# Nanobody design against a bacterial hemerythrin

The target was a hemerythrin family protein from an Omnitrophica bacterium. Its binding site was a mostly helical surface where aromatic side chains lay among acidic and other polar ones.

Target sequence: MDKLLWDEEAYATGFDTIDQQHKKLFEFINELGDNIETEQAQEEIEAYLAFLNDYIKNHFGQEENCMAANHCPFAQKNCDAHNKFIRAYENFTDRFRSGDGSMDLAVELHTMLRNWTVHHICRIDSHMRECYTDWTFADAAS

Starting nanobody: QVQLVESGGGLVQAGGSLRLSCAASGSLFNVKLMGWYRQAPGKQRELVAAIFLEDYIFYADSVKGRFTLSRDNAKNTVYLQMNSLKPEDTAVYYCNVRLSRSYWGQGTQVTVSS

A model of the two together, with the target as the first chain:
Amino acid sequence: MDKLLWDEEAYATGFDTIDQQHKKLFEFINELGDNIETEQAQEEIEAYLAFLNDYIKNHFGQEENCMAANHCPFAQKNCDAHNKFIRAYENFTDRFRSGDGSMDLAVELHTMLRNWTVHHICRIDSHMRECYTDWTFADAAS
Amino acid sequence: QVQLVESGGGLVQAGGSLRLSCAASGSLFNVKLMGWYRQAPGKQRELVAAIFLEDYIFYADSVKGRFTLSRDNAKNTVYLQMNSLKPEDTAVYYCNVRLSRSYWGQGTQVTVSS
């Protein structure tokens, strides 16, 4: 499965914590792909999907708080996109867990997660740098 | 090439505590996951708590606030501190370490009496 590779110019938000979380999310998505390709047991893939759901929700919450604190004009659009994605993600994981799942379903979820993540970061999150009002060189040095 | 030694299970009264440990030995490069699953009689094995990619700790909803996962990197050992135990926590607990493949412990029984 194709690996997500971090491209600072395309993906960086300017918020170090958010950017580190996005880099970790790429690693987790790539690891999910490896689990599928190596045909890990269904229970291990389910556990990974539950962990990833938890990680994504926590990341979305922190990102939304960051946008709100900086009065980003696209904060509501971001929140709506996050809610829609979580519903889709949980629908997939429920189908996988209920025994409707196959490696084909796992591949579909990985593809959706990969494509959505890149599209969302490039279209919404990368514009967070435009919400800064008090960025200084001293902050950049730390 | 990885060996896992589990300990710390047993019988305990509801509301009590236990601490599980899992000592890993062998070639531990690029550890992807290190943690604990459990399997109750007649149920599917489920993830309880794990450290993913060296820093993110996950807890199942059923154990959040009661269980704490920690590790000692010098000893390659992961610990599961289980507090406020309930009869529904009764299960065989398995240590799991994922590198390129998954390694599993033999399982340790935890029994919580009402």

Every structure here, and every gain, loss or tie, was estimated by computation rather than measured. Numbering is sequential along each chain, not by an antibody scheme, and residues are the binder's unless assigned to the target.

Initially, CDR2 residues F52, L53, Y56 and F58 covered a patch containing target F28, Y48, F51 and Y55. In CDR3, R98 and S102 supplied hydrogen bonds, while K32, R45, D55 and K64 formed salt bridges with target E31, E43, K24 and D54, respectively.

## L53M + S102R

L53M + S102R greatly underperformed the starting design in silico. L53 had rested against target E27 and F28, and S102 had hydrogen-bonded to target E44. The variant could not be placed reliably, so neither change could be singled out.

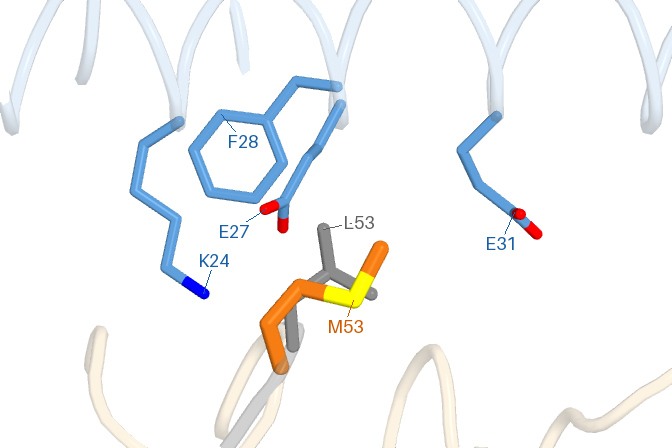
L53M is overlaid on the earlier pose near target E27 and F28, with the old side chain gray, the new one orange and target residues blue. Throughout, dashed lines are the polar contacts of just the one model drawn; the text counts only contacts that most of the models share.

## D55K + R98Y

D55K + R98Y was expected to be a much weaker binder than the start. It removed the acid paired with target K24 and the arginine that hydrogen-bonded to target N35 and Q40. No dependable pose emerged to show which loss mattered.

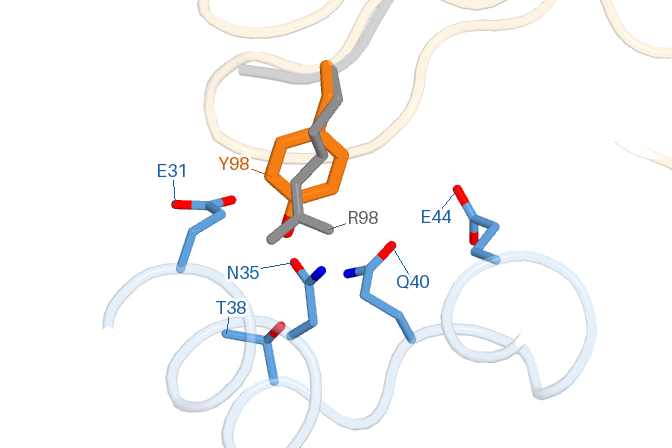
R98Y is superimposed on the earlier pose beside target N35 and Q40.

## Y56F + F58L + S102P

With Y56F + F58L + S102P, the nanobody underperformed the start in silico by a wide margin. The hydroxyls of Y56 and S102, residues that had bonded to target D54 and E44, were gone, as was the F58 ring against target F51. Proline may also have distorted CDR3, although the new geometry was uncertain.

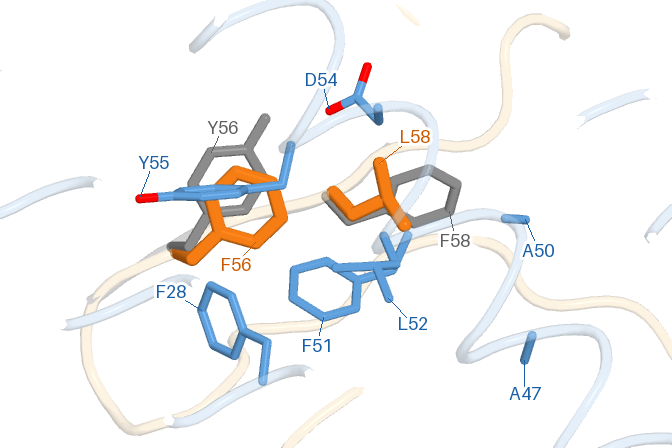
Y56F and F58L are mapped onto the earlier pose near target F51, D54 and Y55.

## F29S + D55N

F29S + D55N outperformed the start in silico and became the current lead. Position 29 made no lasting target contact before or after, and N55 gave up the salt bridge to target K24, so the contacts did not explain the gain. Shedding a negative charge may have suited this acidic surface, but neither change was tested alone.

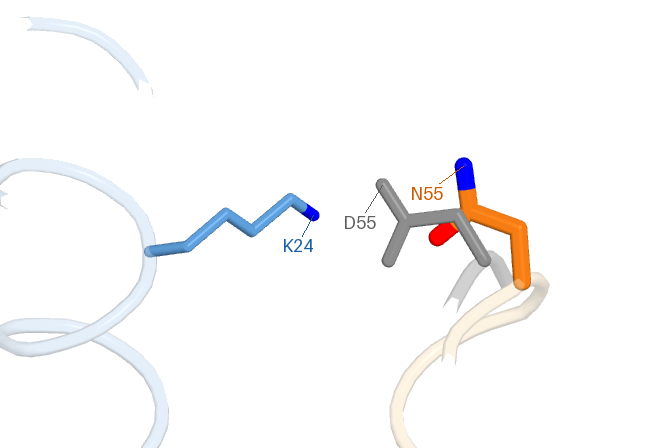
D55N is shown beside target K24.

## F52G + L53Q

Much weaker binding than the current lead's was expected for F52G + L53Q. Glycine removed the ring lying against target Y48 and F51, and glutamine put a polar amide where leucine had met target F28. Losing hydrophobic cover plausibly explained why no convincing complex was found.

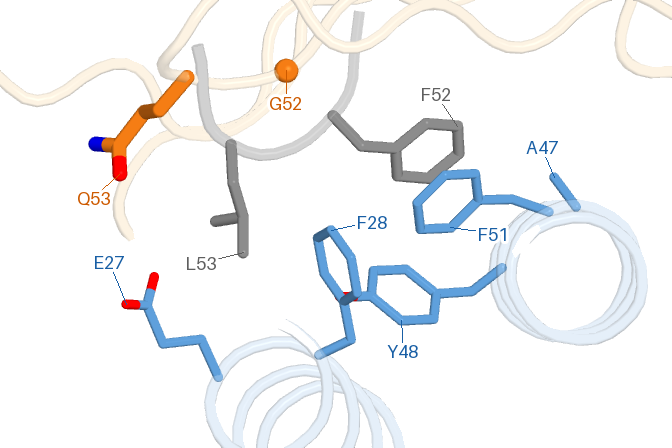
F52G and L53Q are overlaid on the earlier pose near target F28, Y48 and F51.

## F52Y + R98Y

In silico, F52Y + R98Y heavily underperformed the current lead. Position 52 stayed aromatic, but position 98 lost the flexible, positive side chain that had reached target N35 and Q40. The pose was unresolved, though a second setback involving R98Y cast suspicion on that change.

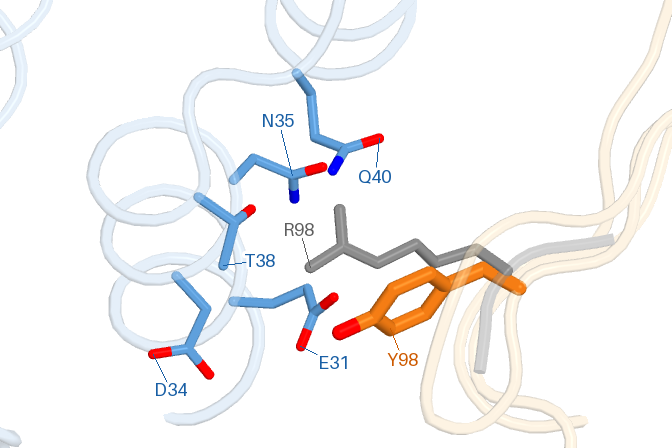
R98Y is set on the earlier pose among target E31, N35 and Q40.

## F58A + N96D

F58A + N96D was expected to bind far more weakly than the current lead. F58 had covered target A50, F51 and D54, whereas alanine only grazed target F51. N96 had brushed target E44, and aspartate now put a like charge beside it. Lost packing and repulsion probably both contributed, despite a new contact between Y37 and target E44.

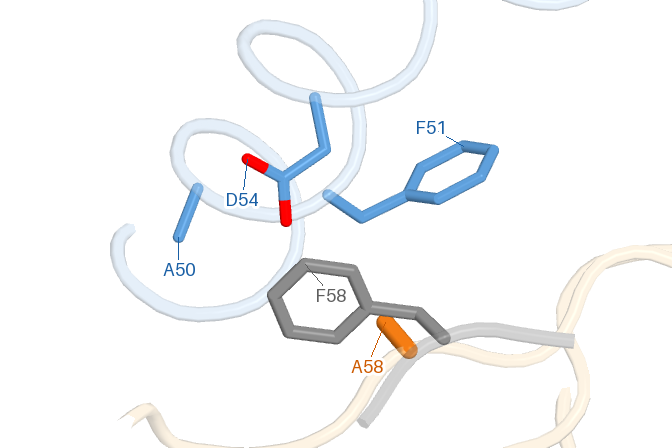
F58A is shown with target A50, F51 and D54.

## F52Y + L53Y

F52Y + L53Y roughly matched the current lead in silico and was not carried forward. Y52 still met target Y48 and F51. Y53 stayed against target F28 and exchanged contact with target E27 for a hydrogen bond to target Y48. The patch apparently had room for two rings, which further implicated R98Y in the earlier pairing with F52Y.

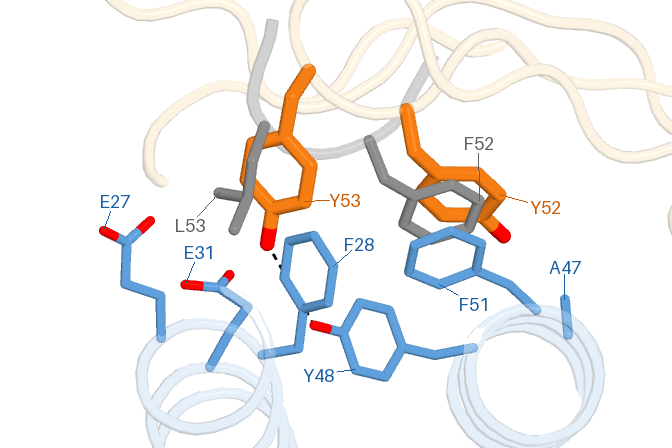
F52Y and L53Y appear with target F28, Y48 and F51.

## L53M + Y56R + F58Y

The variant L53M + Y56R + F58Y underperformed the current lead severely in silico. Y56 had nestled among target K24, F28, F51 and Y55, where arginine might have been poorly suited to the nearby lysine and rings. With three changes and no trustworthy pose, that remained conjecture.

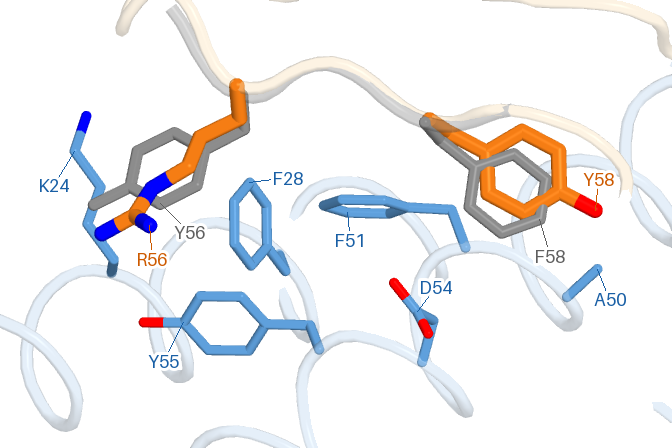
Y56R and F58Y are projected onto the earlier pose near target K24, F51 and D54.

## M34L + F52L + N55D

A far weaker binder than the current lead was expected from M34L + F52L + N55D. Position 34 had no persistent target contact, L52 still met target Y48 and F51, and D55 regained the salt bridge to target K24. That pairing did not rescue the variant. Possible costs included the lost ring, the added negative charge and a new approach of D61 to the like-charged target D54.

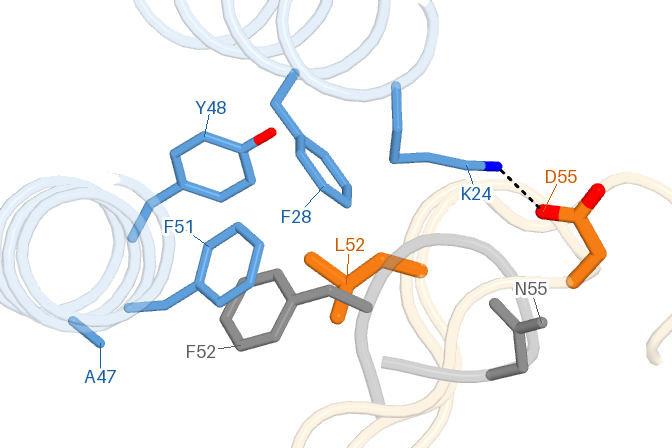
F52L and N55D are drawn with target K24, Y48 and F51.

## M34L + F52M

M34L + F52M underperformed the current lead in silico. Methionine retained contact with target Y48 and F51, and L34 again had no stable partner on the target. A flexible chain may have fitted those aromatics less well than a flat ring, although M34L could have acted within the nanobody itself.

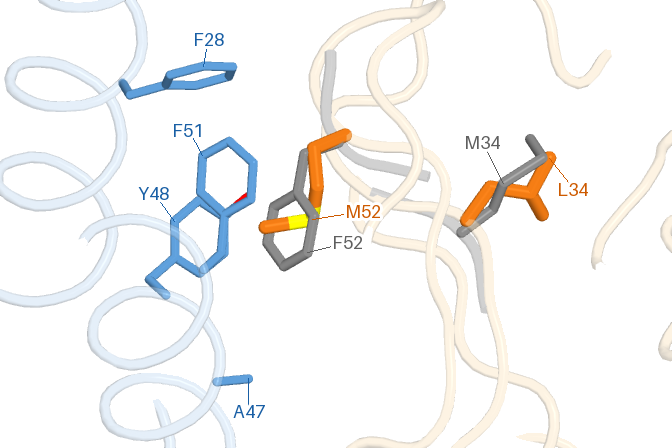
F52M and M34L are shown along with target Y48 and F51.

## L53F + R98Y + S102I

L53F + R98Y + S102I was expected to be much weaker as a binder than the current lead. R98 had hydrogen-bonded to target N35, and S102 to target Q40 and E44. More hydrophobic replacements probably suited these polar partners poorly, but the variant's placement was too uncertain to tell.

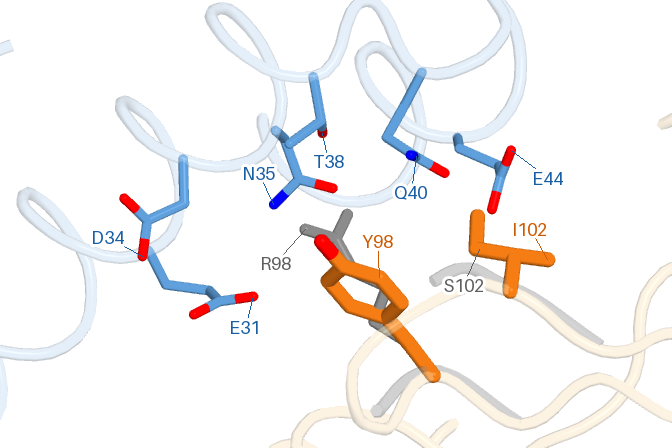
R98Y and S102I are superimposed on the earlier pose near target N35, Q40 and E44.

## F58L + S102R

Against the current lead, F58L + S102R sharply underperformed in silico. It replaced the ring over target F51 and the serine bonded to target Q40 and E44, leaving no reliable pose. Arginine had now featured twice at position 102 in large losses, suggesting that its bulk outweighed any attraction to the nearby acid.

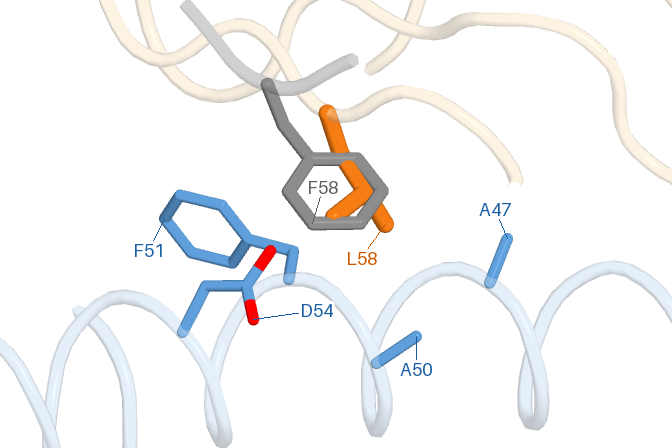
F58L appears beside target A50, F51 and D54.

## F52R + L53V + N96G

For F52R + L53V + N96G, expected binding was far weaker than the current lead's. A charge replaced the ring facing target Y48 and F51, the side chain against target F28 was shortened, and glycine may have loosened CDR3. Without a credible complex, these effects could not be separated.

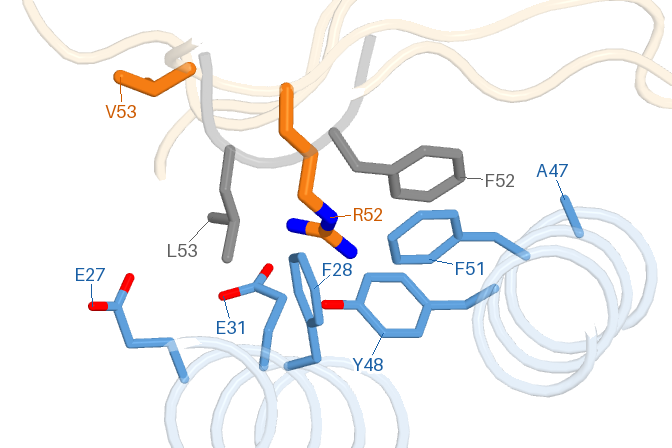
F52R and L53V are overlaid on the earlier pose by target F28, Y48 and F51.

## F52Y + Y56H

F52Y + Y56H was expected to be a stronger binder than the current lead and took its place. Y52 kept target Y48 and F51 as neighbors, and H56 kept target K24, F28, F51 and Y55, while Y37 gained contact with target E44. The smaller histidine ring may have let the interface settle differently, but such similar contacts offered little explanation.

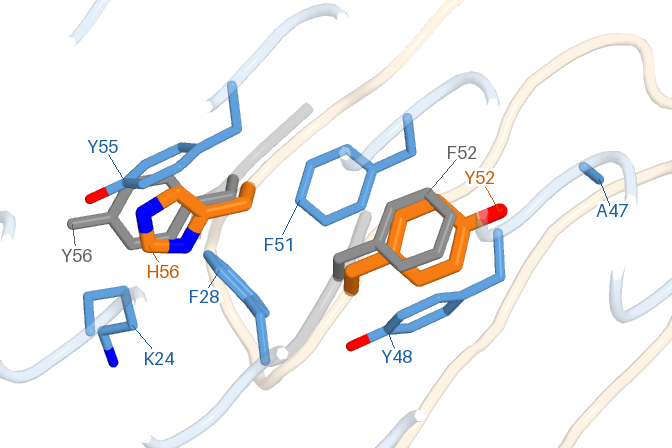
F52Y and Y56H are drawn among target F28, Y48, F51 and Y55.

## R98L + S102Q

R98L + S102Q greatly underperformed the current lead in silico. R98 had formed a salt bridge with target E31 and hydrogen bonds to target N35 and T38, none of which a leucine side chain could supply. Glutamine may also have been too long to reproduce serine's bond to target E44. No clear binding mode was found.

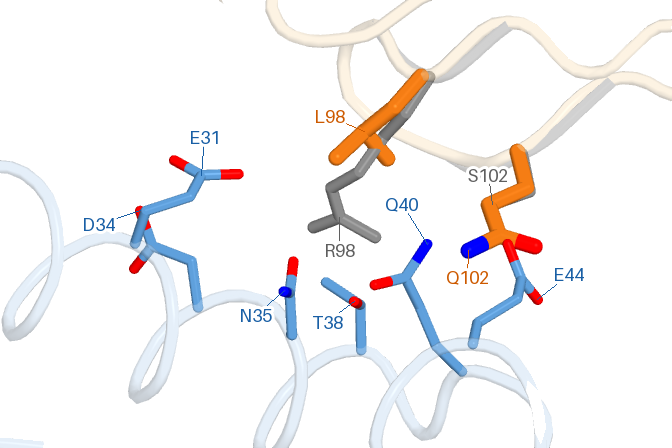
R98L and S102Q are mapped onto the earlier pose near target E31, N35 and E44.

## Y52F + L53F + F58I

Y52F + L53F + F58I outperformed the current lead in silico and was kept. F52 touched target A47 as well as Y48 and F51. F53 left target E27 and spanned target F28, E31, Y48 and F51, while I58 held target F51 and D54 but lost target A50. Broader aromatic packing at position 53 was a plausible benefit, though no variant isolated it.

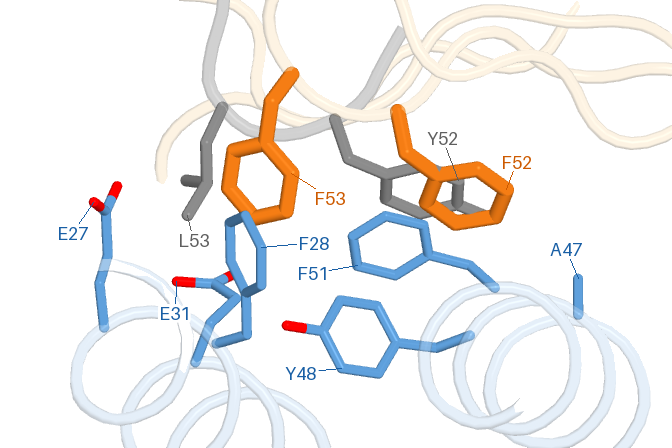
L53F and Y52F are shown with target F28, E31, Y48 and F51.

## The final design

The best design carried F29S + L53F + D55N + Y56H + F58I relative to the start. It was expected to be a much stronger binder, and its interface was modelled with confidence.

Final sequence: QVQLVESGGGLVQAGGSLRLSCAASGSLSNVKLMGWYRQAPGKQRELVAAIFFENHIIYADSVKGRFTLSRDNAKNTVYLQMNSLKPEDTAVYYCNVRLSRSYWGQGTQVTVSS

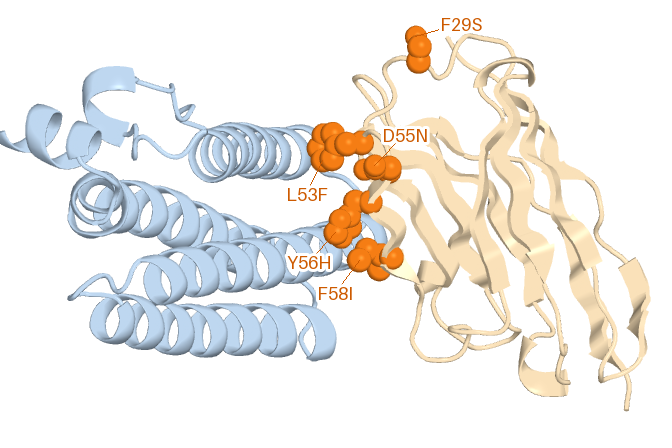
The final complex shows the target in pale blue and the binder in pale orange, with side chains that differ from the start as orange spheres.

## What this target wanted from a binder

The predictions favored rings at binder positions 52 and 53, against the patch formed by target F28, Y48 and F51. Phenylalanine or tyrosine served at 52, whereas every variant without a ring there lost ground. The best design combined F53 with H56, which touched target F51 and hydrogen-bonded to target D54. Position 58 accepted hydrophobic bulk from either phenylalanine or isoleucine.

Around that patch, the predictions favored positive charges and hydrogen-bond donors: K32 and R98 toward target E31, R45 toward target E43, R98 also along target N35, T38 and Q40, and the small S102 beside target Q40 and E44. Framework residues Y37, L47 and W104 added packing.

The changes to avoid appeared to be replacing R98 or S102, shrinking position 58 to alanine, and placing acids at 55 or 96. Because every variant combined changes, these preferences remained inferences about individual positions.